Q: What chemical problem does this site pose for a binder?

A: The target, a DUF1491 domain-containing protein from Hyphomicrobiales, mixes charge with greasy surface. A helical stretch places Arg84 and Arg87 among Leu79, Thr83 and Phe91, with loops nearby, so a binder must accommodate positive charges while covering nonpolar side chains.

Q: The target sequence is: MRLKAGIWVSAYLRRCAVEGAYATLRRRGAEEAGAIFVVIDCLDGRQALFGPAPQSEISDDGIDRLWTRMHAEDWLDGLAVSTRLQREMAFDPDIWIVDVEDRAGRNFLDLAPGA

The starting nanobody, numbered sequentially along its chain, is: QVQLVESGGGLVQAGGSLRLSCAASGNIRSISSVGWYRQTPGSQRELVATIRVRGGIFAGNTNYVDSVKGRFTISGDNAKNTVYLQMSSLKPEDTAVYYCNLGKTDERNYYWYDYWGQGTQVTVSS

In silico complex, binder last:
């Protein structure tokens, strides 16, 4: 079944470290089922924001969580990412926020099909 | 394309009031949020107040940052496509450029877009 959010986040942080990316927990959310947002920071002013895919509740076999880039642009600046996350936190105090620093912009996520 | 025009900023004495307005025009279908942010030099732009929009109208669930709760009120006028920030009991620390923000979601691919006004200066003197 689906991993608890806190367990998924812990495993994700370790996976990033194994791959040579620096990942930190910016915000701890609800341990069991808090929505998880991931920020990719290329360390040159480019960022990307990934959130739960709209299809994450429609499980396919073997896929625990799917992610989608939440913006059309390949990269956003920090204002765009911060604006969205401040709004998410305002209406859902249970969300998790993970920051990943990687100069190549790798995300290490299972992405939803399509855009 | 969305255009946002703020107005109503200015100089006010501590304890005073101001009402900011933000008129929205252009393709404002599928709005998911409208709100106000503020920024001082050298700081991150901070959420002040927001409406999570329902049914494509400037109304819905509101939220405020703790520092303005009880002093500021966000509201919308759907006939004018305008969102307001009524600011009361103003303090010098409320001095900032205030920006209107409109958030849209493209339902085809679930992308979010943010649109900004030009900003309006609010200065609260002691």
């Amino acid at each position: 079944m689906r991993l608890k959010a806190g367990i998924w986040v812990s495993a994700y942080l370790r996976r990033c470290a194994v791959e040579g990316a620096y990942a930190t927990l910016r915000r701890r959310g609800a341990e069991e089922a808090g929505a998880i947002f991931v920020v990719i920071d290329c360390l040159d002013g480019r960022q990307a924001l990934f959130g739960p895919a709209p299809q994450s509740e429609i499980s396919d076999d073997g896929i625990d969580r799917l992610w989608t880039r939440m913006h059309a642009e390949d990269w956003l600046d920090g204002l765009a990412v911060s604006t969205r996350l401040q709004r998410e936190m305002a209406f859902d105090p249970d969300i998790w926020i993970v920051d990943v620093e990687d100069r190549a912009g790798r995300n290490f996520l299972d992405l939803a099909p399509g855009a | 394309q969305v255009q946002l025009v703020e107005s109503g900023g200015g100089l006010v004495q501590a304890g005073g009031s101001l009402r900011l307005s933000c008129a929205a025009s252009g393709n404002i279908r599928s709005i998911s949020s409208v709100g106000w942010y503020r920024q001082t030099p050298g700081s991150q732009r901070e959420l002040v107040a927001t409406i999570r929009v329902r049914g494509g109208i400037f109304a819905g669930n509101t939220n405020y940052v703790d520092s303005v709760k009880g002093r500021f009120t966000i509201s919308g006028d759907n006939a004018k496509n305008t969102v307001y920030l009524q600011m009361s009991s103003l303090k010098p620390e409320d001095t900032a450029v205030y920006y209107c923000n409109l958030g849209k979601t493209d339902e085809r691919n679930y992308y979010w877009y943010d649109y900004w006004g030009q900003g309006t200066q609010v200065t609260v003197s002691s």

What are the variants judged on?

A: Structures and outcomes here are all computed, with predicted interface scores standing in for measured affinities. Each variant is compared with its parent, the best design so far.

Q: The first variant combines N101Q and D114E in the binder's CDR3. Asn101 hydrogen-bonds to target Arg87, and Asp114 forms a salt bridge with it. What happens?

A: The pair is predicted to destabilize the complex greatly, leaving no reliable pose. Both side chains keep their chemistry but lengthen, which may spoil the geometry around Arg87. The starting design remains the parent.

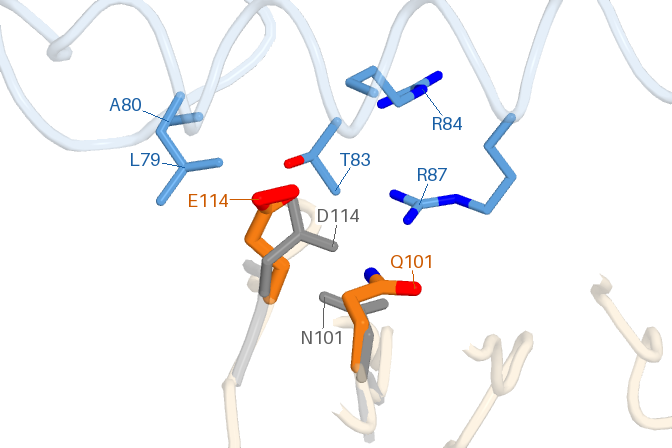
N101Q and D114E laid onto the parent's pose near Thr83 and Arg87, with old side chains gray, new ones orange and target residues blue. These views use one predicted model apiece and draw its polar contacts as dashes; the text counts only contacts that most of the models share.

Q: What about R54A with Y110F? The binder's Arg54, in CDR2, has no steady contact, while its Tyr110, in CDR3, rests on target Pro54.

A: This is a better predicted binder and becomes the parent. Phe110 still rests on the proline, and Ala54 makes no steady contact either. Shedding a hydroxyl or a positive charge could help, but the contacts do not explain the gain.

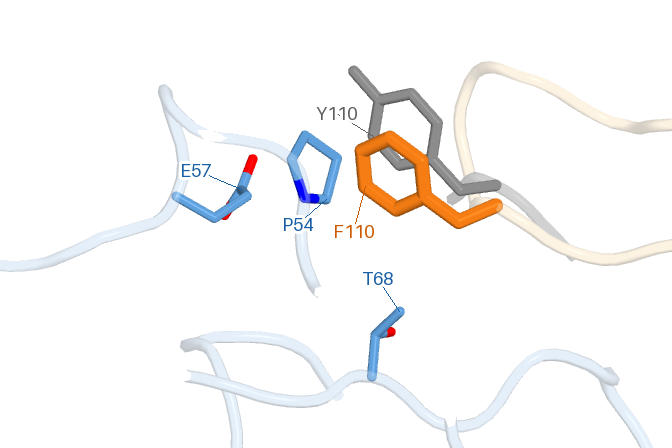
Y110F beside target Pro54, Glu57 and Thr68.

Q: Then come T50R and F110R. Thr50 in CDR2 lies against target Phe91, and Phe110 against target Pro54.

A: The variant is far inferior by the score, and its placement is uncertain. Both changes put a long, charged side chain at a nonpolar contact, so either could be responsible.

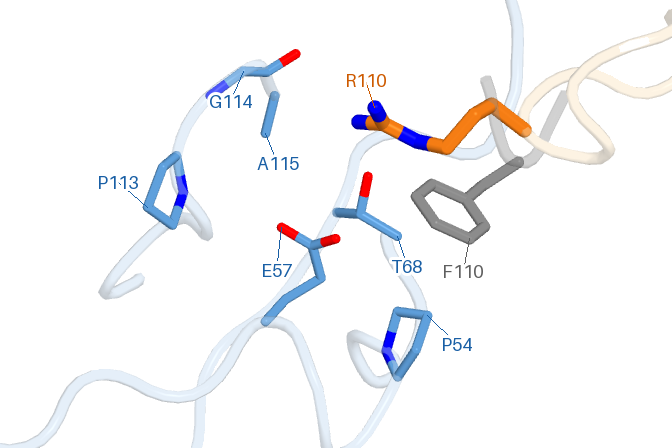
F110R laid onto the parent's pose near target Pro54, Glu57 and Thr68.

Q: Trp112 in CDR3 touches target Leu49, Met70, His71, Leu76 and Arg84, and shares a backbone hydrogen bond with Met70. How does W112Y fare?

A: It scores about level with the parent, which stays. Tyr112 keeps the backbone bond and the packing against Met70 and Arg84, but leaves the other three. New hydrogen bonds to target Arg84 and Glu88, plus a salt bridge from binder Asp114 to Arg84, may offset the lost packing.

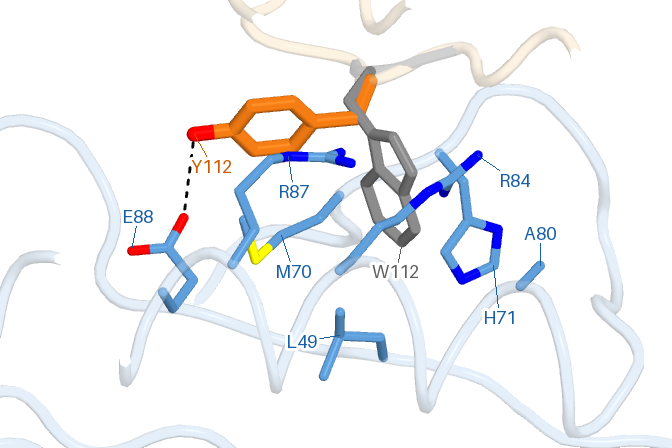
W112Y among target Met70, Arg84 and Glu88.

Q: And N101S with Y111V, both in CDR3? In this parent Asn101 only grazes target Thr83 and Arg87, while Tyr111 covers target Met70, His71 and Ala72.

A: The result is a much poorer predicted binder, without a dependable pose. Valine probably cannot span the loop as the ring does, although the serine may also contribute.

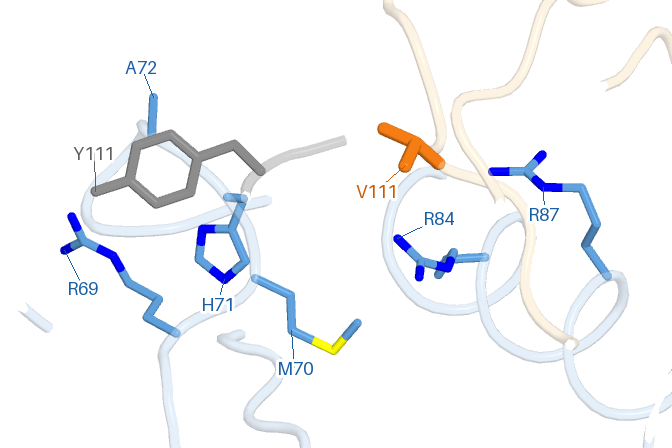
Y111V laid onto the parent's pose by target Met70, His71 and Ala72.

Q: What does D114N do alone, given the salt bridge between Asp114 and target Arg87?

A: It is predicted to destabilize the complex severely. Asn114 still hydrogen-bonds to Arg87, and binder Tyr111 gains contact with target Arg69. Since asparagine is nearly the same shape as aspartate, the missing negative charge is the likely cause.

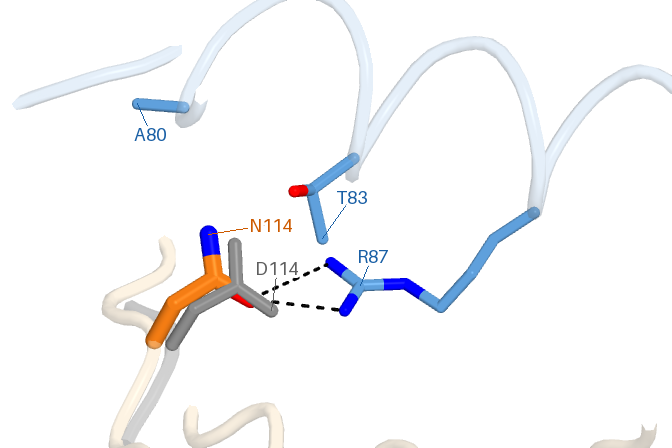
D114N near target Thr83 and Arg87.

Q: In CDR2, Ile51 brushes target Phe91 and Arg52 leans on it. What follows from I51V with R52F?

A: By the score, the variant is inferior. Phe52 reaches target Arg87, Ala90 and Phe91, while Val51 has no steady contact. However, the binder's Thr50 and Asn63 lose Phe91, and its Trp116 loses target Leu79. The pair seems to gain local packing at its neighbors' expense.

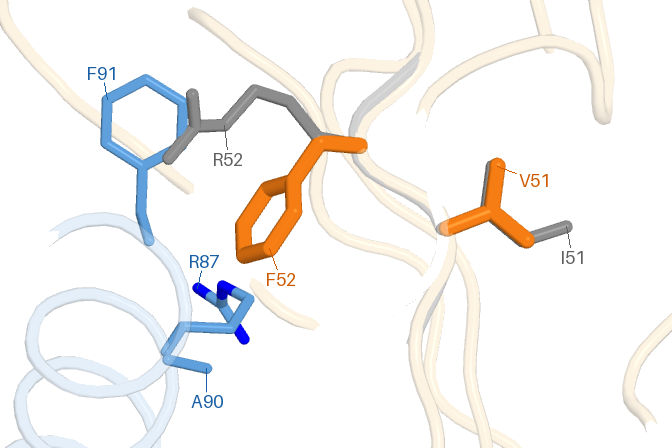
R52F and I51V by target Arg87, Ala90 and Phe91.

Q: Y111P replaces the ring that lies across target Met70, His71 and Ala72. What is the prediction?

A: A poorer predicted binder. Pro111 only skims Met70 and His71, and the adjacent Trp112 loses target Leu49, Leu76 and its backbone bond to Met70. Binder Phe110 picks up target Thr68 and Asp114 pairs with target Arg84, evidently without compensating. Proline probably both removes surface and reshapes CDR3.

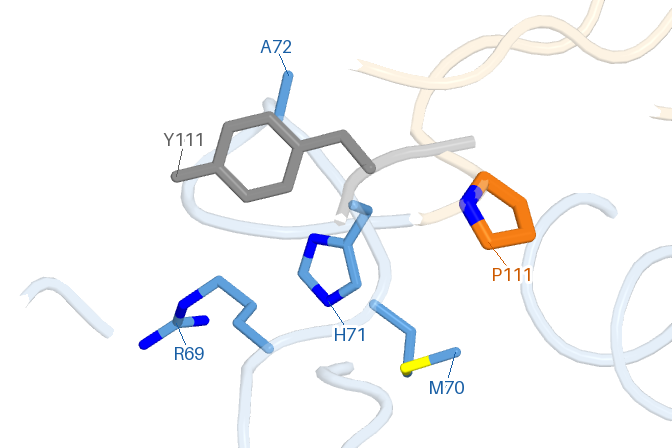
Y111P next to target Met70, His71 and Ala72.

Q: Consider W112V with Y113I. Trp112 sits among target Leu49, Met70, His71, Leu76 and Arg84, and Tyr113 touches target Ala72.

A: The score is essentially unchanged, and the parent is retained. Val112 packs against Arg84 and hydrogen-bonds to it through the backbone, while Ile113 just reaches that arginine. The contacts do not explain why so much packing can go, but neither ring appears indispensable.

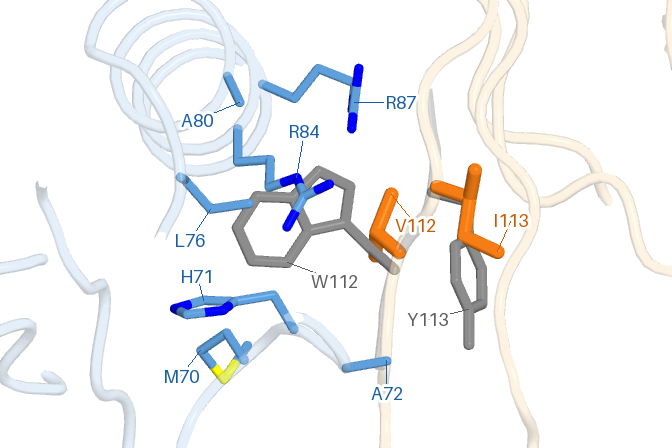
W112V and Y113I near target Met70, Ala72 and Arg84.

Q: How about Y111S with D114E? Tyr111 covers the target's Met70 loop, and Asp114 pairs with target Arg87.

A: Together they are far inferior by the score, with no convincing pose. Serine gives up the ring and glutamate lengthens the charged arm. Either might be costly, and their effects cannot be separated.

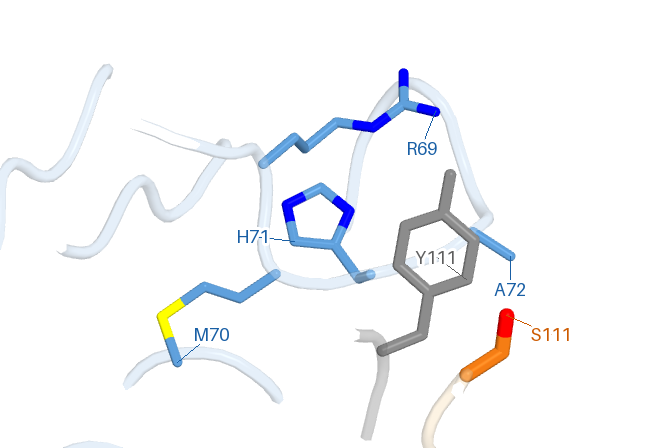
Y111S laid onto the parent's pose beside target Met70, His71 and Ala72.

Q: What of W112F? The tryptophan packs against target Leu49, Met70, His71, Leu76 and Arg84, with its backbone bonded to Met70.

A: This change is predicted to stabilize the complex and is carried forward. Phe112 preserves all those contacts. A compact, nonpolar ring may fit more comfortably than tryptophan while keeping the leucine contacts that tyrosine and valine give up.

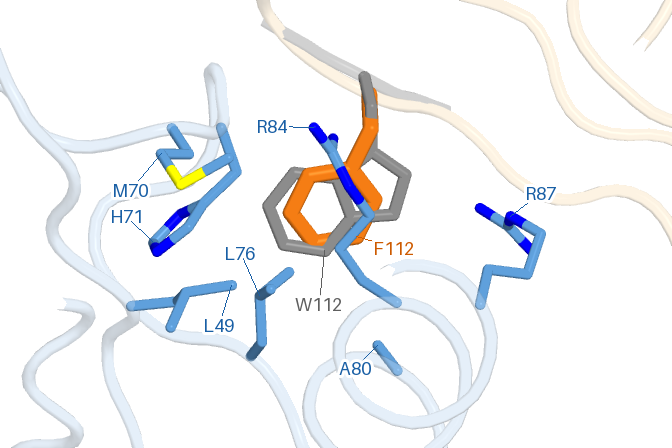
W112F among target Leu49, Met70, Leu76 and Arg84.

Q: R52L and F110D alter the binder residues that rest on target Phe91 and Pro54, respectively. How do they do?

A: They give a much poorer predicted binder, whose pose is unresolved. Aspartate is a plausible mismatch for a nonpolar proline ring, but leucine may also disturb the Phe91 contact.

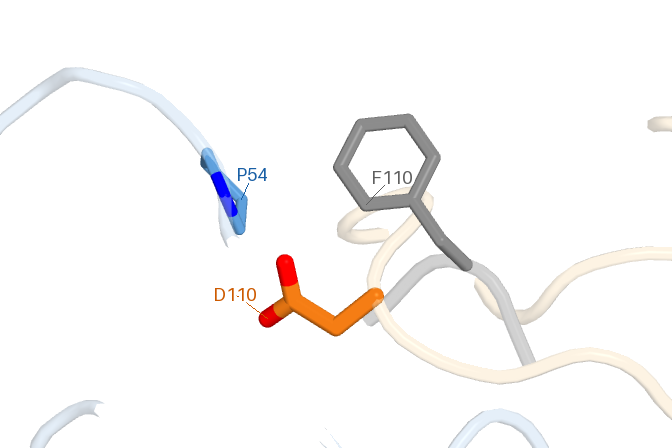
F110D beside target Pro54.

Q: Ser33 in CDR1 hydrogen-bonds to target Arg87, and Phe110 touches target Pro54. What happens with S33R and F110L?

A: A large destabilization is predicted, and no pose can be trusted. Arg33 would bring bulk and like charge toward Arg87, while leucine removes the flat ring from Pro54. Neither is tested alone.

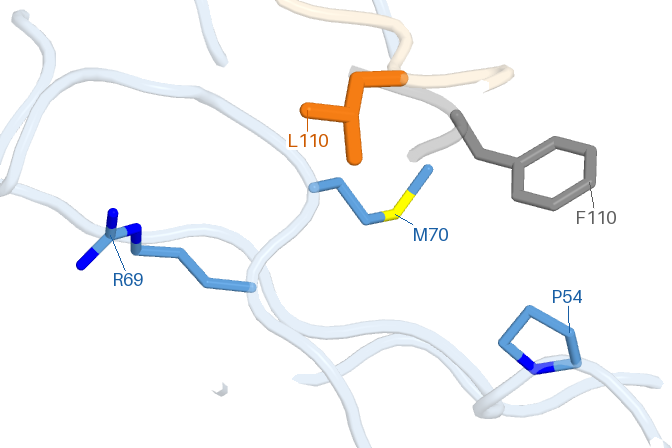
F110L laid onto the parent's pose near target Pro54, Arg69 and Met70.

Q: F110Y and F112W restore the original rings where Phe110 meets target Pro54 and Phe112 meets the patch around target Met70. What results?

A: The variant is inferior by the score. Both rings keep the same partners, and binder Tyr37 even gains a hydrogen bond to the backbone of target Thr83. The contacts do not explain the drop. It agrees with the preference for Phe112, but leaves the role of Phe110 unsettled.

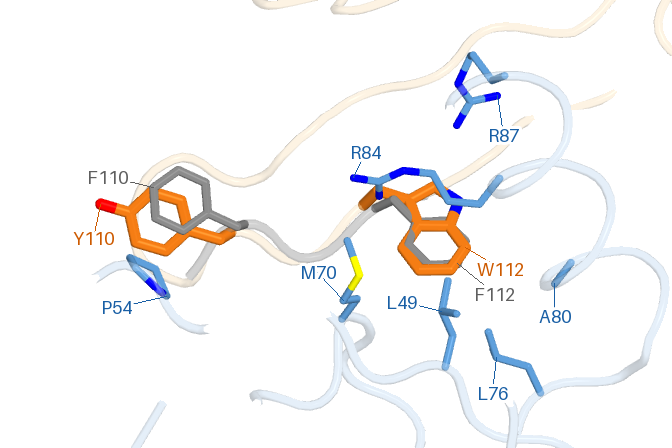
F110Y and F112W with target Pro54, Leu49, Met70 and Arg84.

Q: Ile51 in CDR2 makes no steady target contact in this parent. What does I51P do?

A: It yields a far poorer predicted binder. Pro51 grazes target Phe91, and binder Tyr37 loses its hydrogen bond to target Arg87. This position usually faces a nanobody's core, so proline may distort the structure supporting the interface.

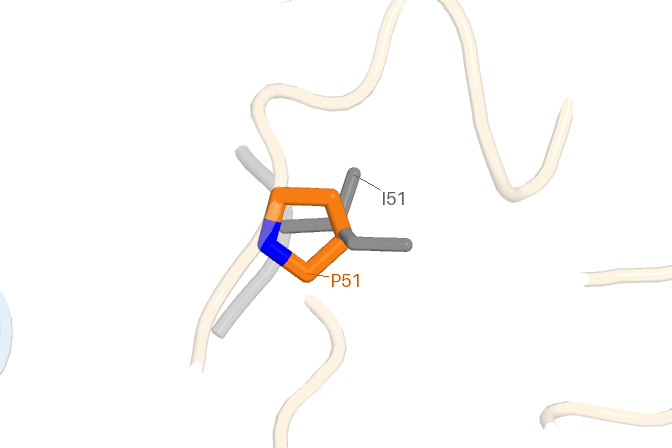
I51P, with no target residue close enough to be drawn.

Q: And S33D, at the serine that hydrogen-bonds to target Arg87?

A: The score hardly moves, so the parent stands. Asp33 packs against Arg87 and forms a salt bridge with it, but binder Arg52 now lies close to that same arginine. Their repulsion may cancel the benefit.

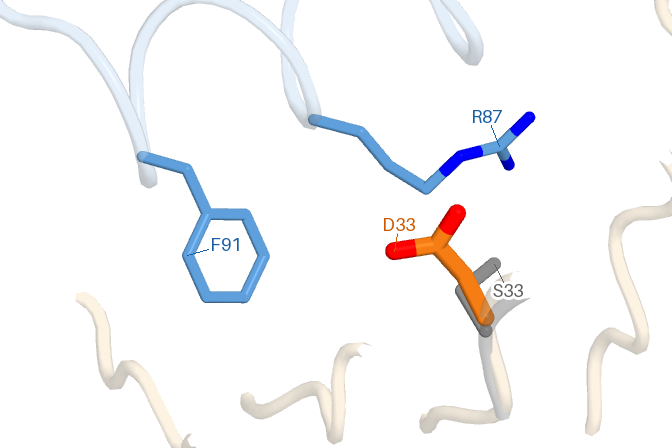
S33D near target Arg87 and Phe91.

Q: Which design is best overall?

A: The one carrying R54A, Y110F and W112F. It is far superior to the start by the score, and its interface is confidently predicted.

Its sequence is: QVQLVESGGGLVQAGGSLRLSCAASGNIRSISSVGWYRQTPGSQRELVATIRVAGGIFAGNTNYVDSVKGRFTISGDNAKNTVYLQMSSLKPEDTAVYYCNLGKTDERNFYFYDYWGQGTQVTVSS

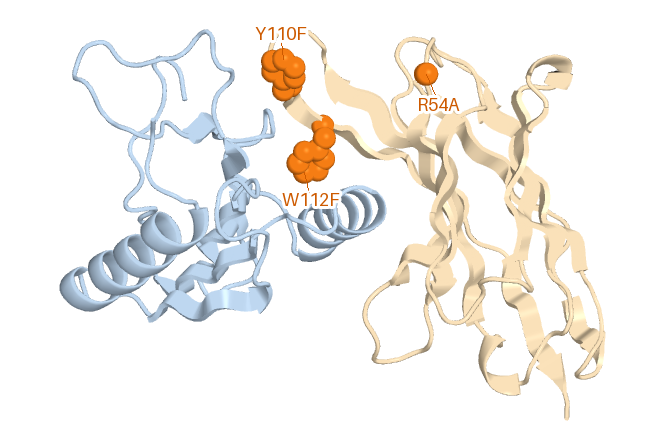
The whole final complex, with the target pale blue, the binder pale orange and side chains that differ from the start as orange spheres.

Q: What does this target want from a binder?

A: The predictions favor a negative charge facing target Arg87, supplied by Asp114 and accompanied by hydrogen bonds from binder Ser33, Tyr37 and Asn101. In CDR3, they favor Tyr111 across the target's Met70 loop and Phe112 against its Leu49, Leu76 and Arg84, though position 112 tolerates other residues. A ring at binder position 110 appears to suit target Pro54, but that evidence comes only from paired changes.

The binder's Thr50, Arg52 and Asn63 cover target Phe91, while framework residues Gln44, Arg45, Leu47 and Trp116, never varied here, hold the helix from Leu79 to Gln86. The predictions argue against neutralizing Asp114 or putting proline at binder position 51 or 111. More tentatively, they disfavor lengthening Asp114, placing charges on the nonpolar contacts, and crowding target Arg87 with another arginine.